User: The target is an FHA domain-containing protein from Chloroflexota. The site mixes greasy leucine, isoleucine and valine side chains with acidic and amide groups, spread over strands and loops. How can a nanobody cover the former while satisfying the latter?

Target sequence: MSNEPERNVFLIINQQITPLIKDVTSFGRLLDNDVVLQDESISRHHAEICSEDGKYILIDKNSTSGTFVNGRRIARCVLNSGDLISLATLQIMFVNNNSKIADHSALATNNLVLKSNRKGDPDGA

Starting nanobody: QLQLVESGGGLVQAGGSMRLSCAASRNIIDYIMGWHRQAPGKQRELVAKILGSDTAYADSVKGRFTISRDNTKNTVYLQMNSLKVEDTAVYYCAARYAISLLDYWGQGTQVTVSS

This is the structural model for those sequences.
Amino acid sequence: MSNEPERNVFLIINQQITPLIKDVTSFGRLLDNDVVLQDESISRHHAEICSEDGKYILIDKNSTSGTFVNGRRIARCVLNSGDLISLATLQIMFVNNNSKIADHSALATNNLVLKSNRKGDPDGA
Amino acid sequence: QLQLVESGGGLVQAGGSMRLSCAASRNIIDYIMGWHRQAPGKQRELVAKILGSDTAYADSVKGRFTISRDNTKNTVYLQMNSLKVEDTAVYYCAARYAISLLDYWGQGTQVTVSS
Repeated sequence: MSNEPERNVFLIINQQITPLIKDVTSFGRLLDNDVVLQDESISRHHAEICSEDGKYILIDKNSTSGTFVNGRRIARCVLNSGDLISLATLQIMFVNNNSKIADHSALATNNLVLKSNRKGDPDGA
Repeated sequence: QLQLVESGGGLVQAGGSMRLSCAASRNIIDYIMGWHRQAPGKQRELVAKILGSDTAYADSVKGRFTISRDNTKNTVYLQMNSLKVEDTAVYYCAARYAISLLDYWGQGTQVTVSS
């Protein structure tokens, strides 16, 4: 009972797994973001993912290019496992292994799309 | 694995200057490089960070400290001017690939500012 071996919640960016370990994870061009995206089409503070009561909420921060989930522009969206998040040319898959079975068959296809944006960390994560 | 080695620490009088160096074992162009410090009994805190030409500083060091980098030497510097006794700490070099949440840390170098 003291330790639960549940899988964590994470993002897949350019075939790298990035665990969501903070209550708020910010995305943007400026260095004060948790995920820093050096792309002119990315706003300085573009989007955030907030953890609340076991749910993960993606929030657009008035970005210039918009924030998209599964091709649909959003202002605020509760994320489901397998959702594809798009910020300009960057595509990010959200995975939540604490939720019920996710409808997602796009994981392999998304790997092909992400290869042209930015190299992943050479050491992996 | 990315390795970071700090140097340049030591003893300095208040009001003085010191430059820290951090040598990286590989190209750092895509990494957010930074300096953190930990004073005795305190939590480790961000001092400065750099990615490309963009920099950020803690309020307590703005105007006194300057972070810079030399990509040809895979080295990051922290120039510390107008040092105060409160700047006494172990200073750590840190790196994070820009789209990652995983940090790499050096072993730290002691900076001691005497009054």

Expert: Burying nonpolar surface generally helps, while burying a polar group without a partner costs energy, so each change is a trade. All structures and outcomes here are computed, not measured. Each variant is built on and compared with the incumbent, the best design so far. Numbering runs sequentially along each chain rather than by an antibody scheme.

User: In the binder's CDR3, I99 rests against target I13, N14 and V35. What does I99F do?

Expert: It is expected to reduce affinity, so isoleucine stays. The variant has no reliable predicted placement; perhaps the ring is too bulky for this patch.

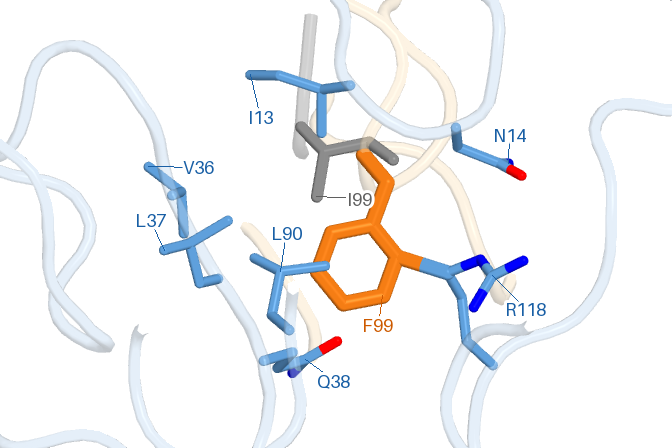
I99F near target I13, N14 and V36, with the old side chain gray, the new one orange and target residues blue. These views use one predicted model apiece and draw its polar contacts as dashes; the text goes by what most predictions agree on, which may be fewer bonds.

User: What about I32Y in CDR1, where isoleucine touches target L31 and V36?

Expert: It comes out behind in the prediction, with no dependable binding geometry. A larger side chain with a polar tip may fit poorly against these aliphatic residues.

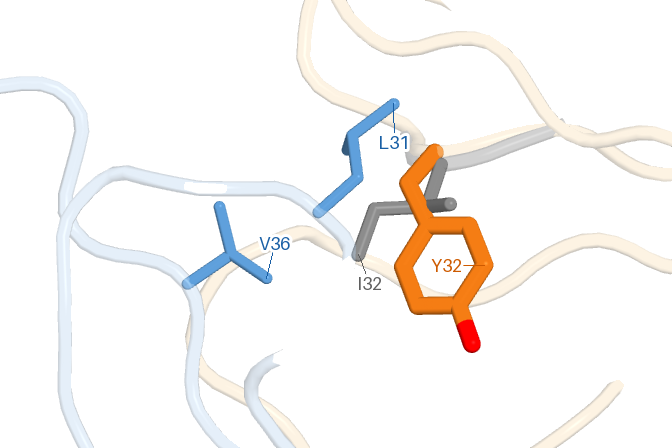
I32Y laid onto the earlier design's pose, beside target L31 and V36.

User: Binder A98, in CDR3, makes a backbone-to-backbone hydrogen bond with target V36. How does A98P fare?

Expert: It is expected to enhance affinity greatly and becomes the incumbent. Proline keeps the hydrogen bond, which its carbonyl can accept, and adds packing against V36. Its ring probably also steadies the loop. Binder L51 loses contact with target V36, and binder Y97 with target K119, apparently at an affordable cost.

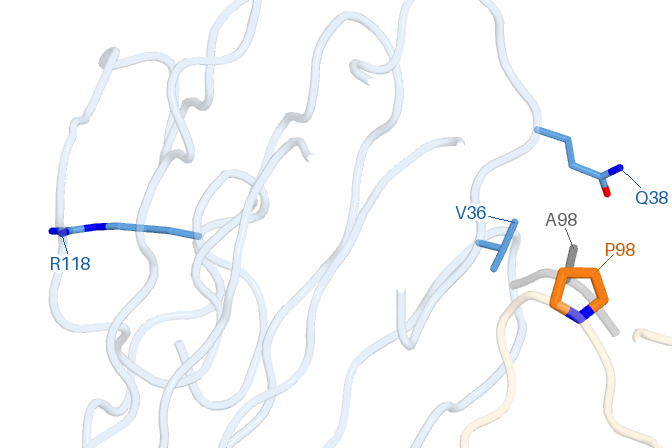
A98P with target V36, Q38 and R118.

User: Suppose I32R, D54G and R96Y come together. I32 contacts target L31 and V36, D54 in CDR2 grazes L31, and R96 in CDR3 hydrogen-bonds to the backbone of target D34.

Expert: The calculation strongly disfavors the set and yields no trustworthy complex. A charge on nonpolar surface or a lost hydrogen bond could be responsible, but this variant cannot separate them.

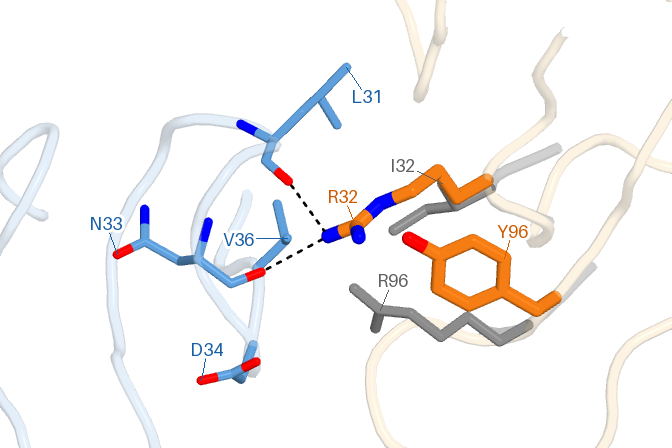
I32R and R96Y with target L31, D34 and V36.

User: And I32F, P98W and I99N? I32 and P98 both lie against target V36. I99 now touches target I13, Q16 and V35, and its backbone hydrogen-bonds to target T18.

Expert: Together they are predicted to be very harmful, and the binder's position becomes uncertain. The aromatic rings may crowd V36, while asparagine offers less nonpolar surface than isoleucine.

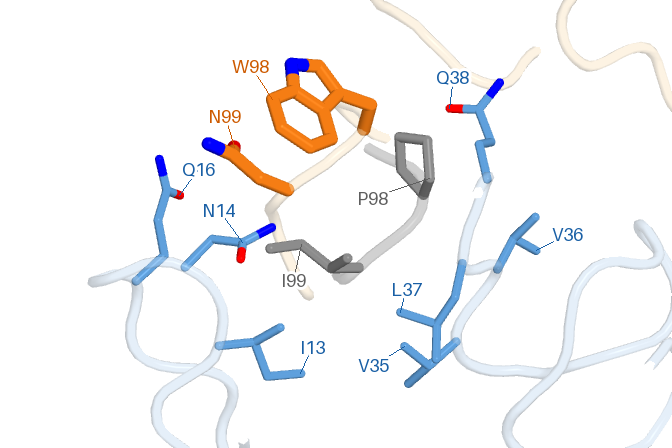
I99N and P98W laid onto the earlier design's pose, near target I13, Q16, V35 and V36.

User: L51 in CDR2 leans on target L31 and Q38. What happens with L51I?

Expert: It comes out far behind in the prediction. Isoleucine keeps L31 but loses Q38, although binder A56 now meets L31. Moving the branch closer to the backbone seems to spoil the fit, even at identical size.

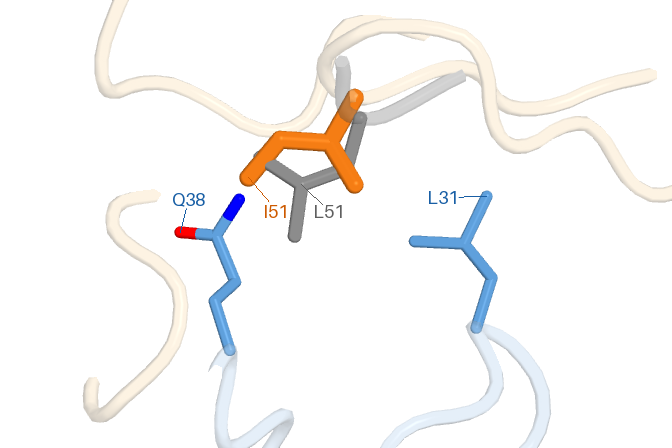
L51I with target L31 and Q38, the old binder laid onto the new pose.

User: What of P98I, replacing the proline that packs and hydrogen-bonds with target V36?

Expert: It is expected to reduce affinity sharply, and no convincing arrangement emerges. Hydrophobicity alone seems insufficient here; proline's compactness or backbone restraint probably matters.

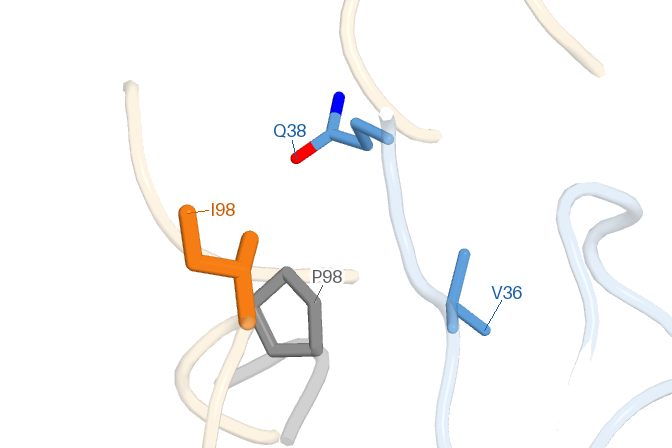
P98I laid onto the earlier design's pose, by target V36 and Q38.

User: Binder D54 only brushes target L31. How does D54V do?

Expert: It is strongly disfavored by the calculation, with no settled docking. That faint contact does not explain the result, though aspartate may support the shape of the CDR2 turn.

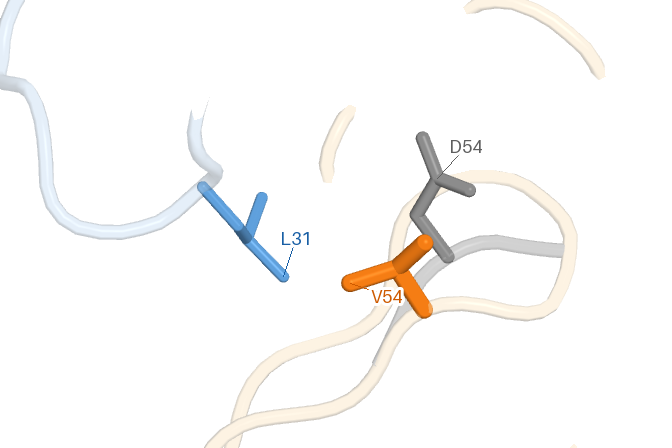
D54V beside target L31.

User: Its neighbor T55 also just skims target L31. What about T55A?

Expert: This is predicted to be harmful. Alanine makes the same marginal contact, so the interface offers no clear explanation.

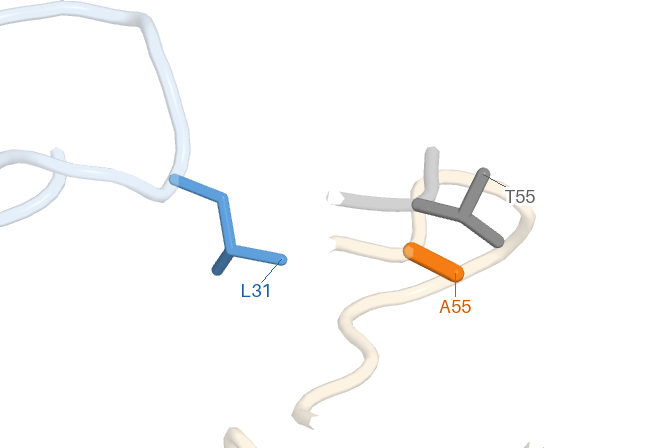
T55A beside target L31.

User: Back at binder L51, against target L31 and Q38, what does L51F give?

Expert: It comes out behind in the prediction. Phenylalanine retains both partners, which may be why it suffers less than isoleucine, but a flat ring presumably matches them less well than leucine.

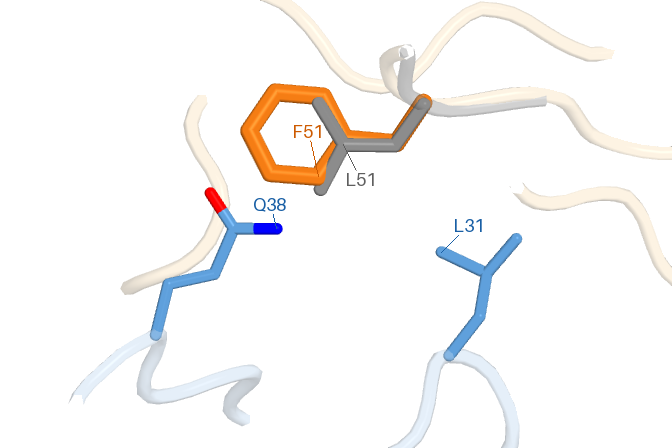
L51F with target L31 and Q38, the old binder laid onto the new pose.

User: Consider D54F, R96K and S100T. D54 grazes target L31, R96 bonds to the backbone of target D34, and S100 in CDR3 lightly touches D34.

Expert: The combination is expected to reduce affinity greatly, and its contacts cannot be read reliably. Lysine keeps the charge but may lack arginine's reach and bonding geometry; either other change could also contribute.

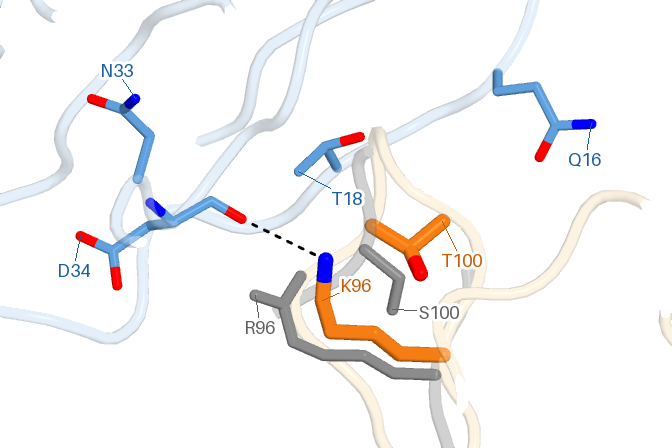
R96K and S100T with target Q16, T18, N33 and D34.

User: What about K49Y, T55W and L101M? K49 in CDR2 lies along target L31 and hydrogen-bonds to its backbone, T55 skims L31, and L101 in CDR3 contacts target T18, I21, T25 and D34.

Expert: This variant falls far behind in the prediction. Tyrosine and tryptophan hardly reach L31, while methionine touches target T18, L20, I21, K22 and T25. Losing lysine's hold on L31 is a plausible cause, though it is not isolated.

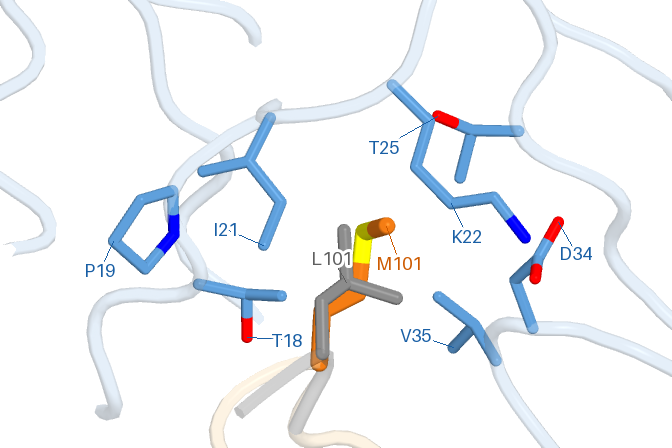
L101M among target T18, I21, K22, T25 and D34.

User: And R96Y alone, at the arginine that bonds to the backbone of target D34?

Expert: It is predicted to be very harmful, leaving no credible placement. This change could therefore account for the earlier result with I32R and D54G. Tyrosine probably cannot reproduce arginine's bond, and it removes a positive charge beside an acidic loop.

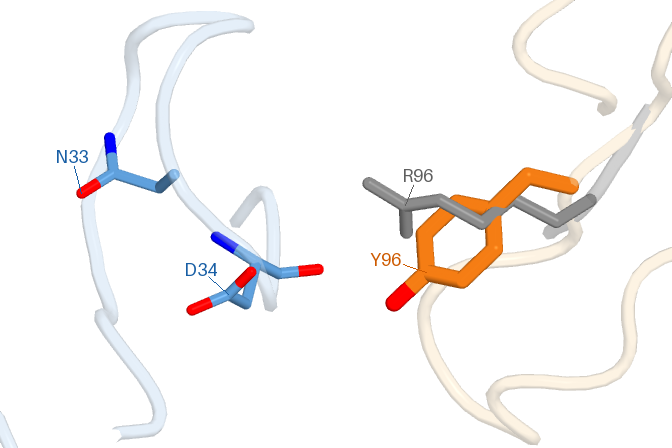
R96Y laid onto the earlier design's pose, near target N33 and D34.

User: How does K49P fare, given the lysine's packing and hydrogen bond with target L31?

Expert: The calculation strongly disfavors it, and the binding mode is unresolved. Proline cannot donate that bond and may distort the binder's backbone. The incumbent still carries only A98P.

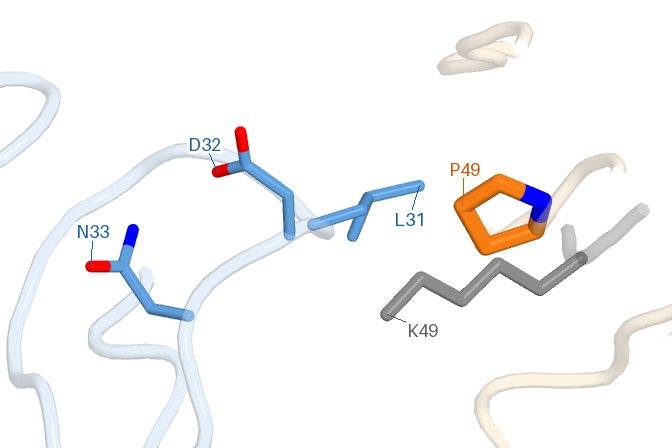
K49P with target L31, D32 and N33.

User: Binder G52 in CDR2, and Y97 and D103 in CDR3, have no consistent target contact in the incumbent. What do G52N, Y97N and D103E do?

Expert: They come out ahead in the prediction, and all are carried forward. The binder shifts, with N52 hydrogen-bonding to target Q38 and N97 to target Q16, while E103 finds no regular partner. Binder L51 regains target V36, I99 loses target V35, and L101 loses target I21 and T25. Amides can both donate and accept hydrogen bonds, so the new pairings plausibly drive the gain, but no single change can be credited.

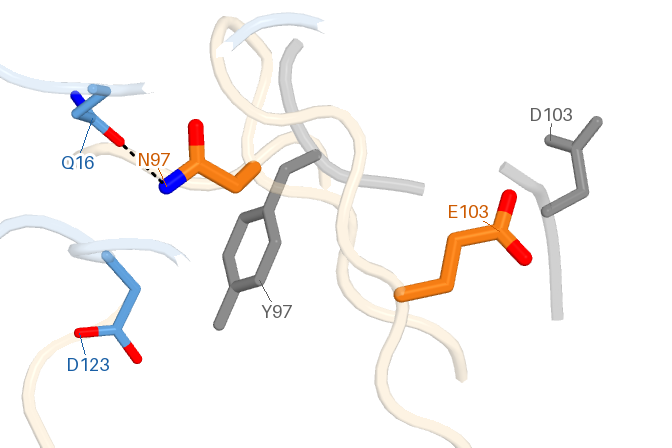
Y97N and D103E with target Q16 and D123.

User: With binder N97 now bonded to target Q16, what does N97K do?

Expert: It is expected to reduce affinity, so asparagine stays. Lysine makes no lasting contact and the binder shifts again: I99 recovers target V35, but L51 loses target V36 and N52 its bond to target Q38. This suggests that N97 helps set the overall orientation.

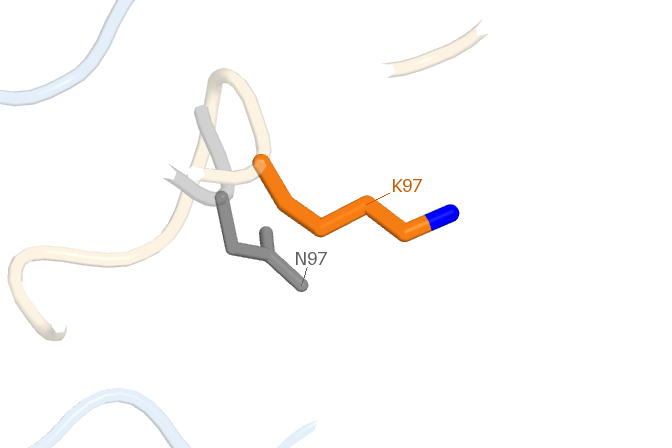
N97K, the old binder laid onto the new pose, with no target residue near enough to draw.

User: Take I32A, K49W and I99L. I32 touches target L31 and V36, K49 holds L31, and I99 meets target I13 and Q16 while its backbone bonds to target T18.

Expert: The set is strongly disfavored by the calculation, without a well-defined complex. Alanine may leave a gap, tryptophan may forfeit lysine's bond, and leucine alters the branching. Their separate effects are unknown.

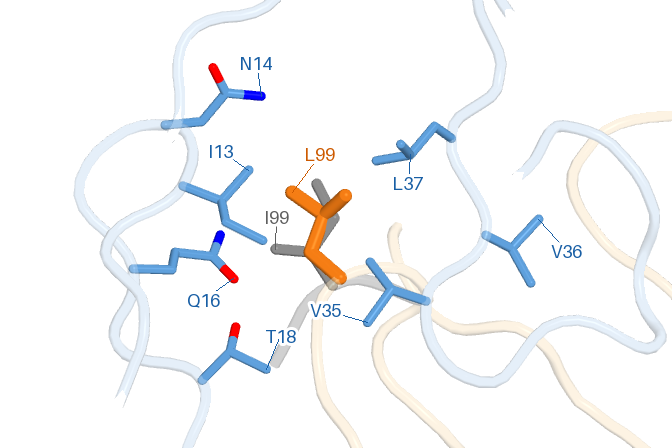
I99L near target I13, Q16, T18 and V35.

User: What about D30Q, N97L and P98F? D30 in CDR1 brushes target Q38, N97 bonds to target Q16, and P98 sits against target V36.

Expert: They come out far behind in the prediction, with the geometry in doubt. Leucine's side chain cannot hydrogen-bond, and phenylalanine may be too large, consistent with the other bulky replacements at 98.

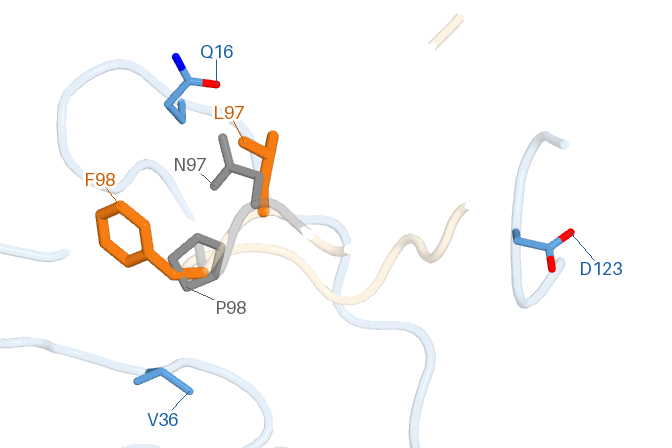
P98F and N97L with target Q16, V36 and D123.

User: A56 in CDR2 makes only glancing contact with target L31. How does A56L do?

Expert: It is predicted to be helpful and joins the incumbent. Leucine settles against target L31 and D32, probably covering surface that alanine is too short to bury.

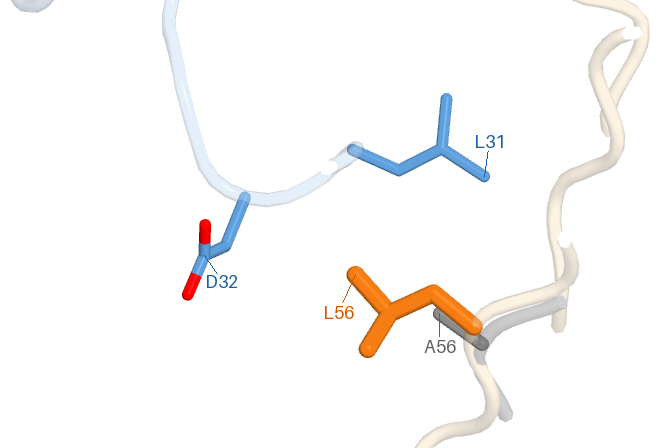
A56L with target L31 and D32.

User: Which design is best overall?

Expert: The one carrying G52N, A56L, Y97N, A98P and D103E. It comes out far ahead of the start in the prediction, with a confidently modelled interface.

Its sequence: QLQLVESGGGLVQAGGSMRLSCAASRNIIDYIMGWHRQAPGKQRELVAKILNSDTLYADSVKGRFTISRDNTKNTVYLQMNSLKVEDTAVYYCAARNPISLLEYWGQGTQVTVSS

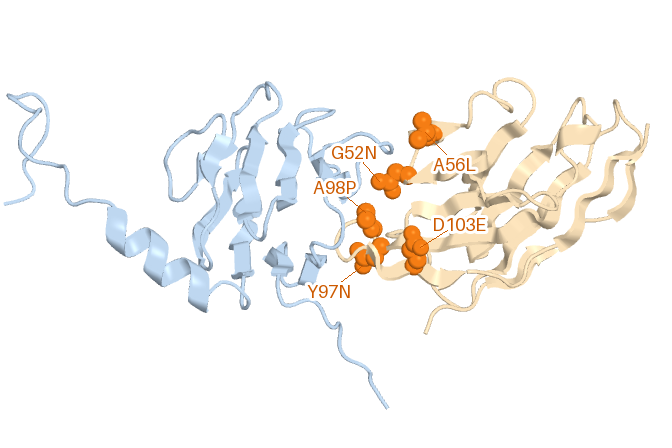
The whole final complex, target pale blue and binder pale orange, with side chains that differ from the start as orange spheres.

User: What does this target want from a binder?

Expert: The predictions favor well-fitted aliphatic side chains around target L31 and V36: isoleucine at binder position 32, leucine at 51 and 56, and a compact proline at 98 whose backbone bonds to V36. Binder I99 extends this cover to target I13 and Q16, and L101 to target T18 and V35, although 101 is never varied alone.

Around that packing, they favor long, positive hydrogen-bond donors at binder 49 and 96, lysine and arginine, reaching the backbone of target L31 and D34 respectively, and a small amide at 97 facing target Q16. The case for binder N52 and E103 is weaker, since neither is isolated or appears in the final interface.

They disfavor aromatic rings at binder 32, 51, 96 and 99, bulk at 98, isoleucine at 51 and proline at 49. They also favor keeping binder D54 and T55, where slight contact with the target does not mean freedom to change.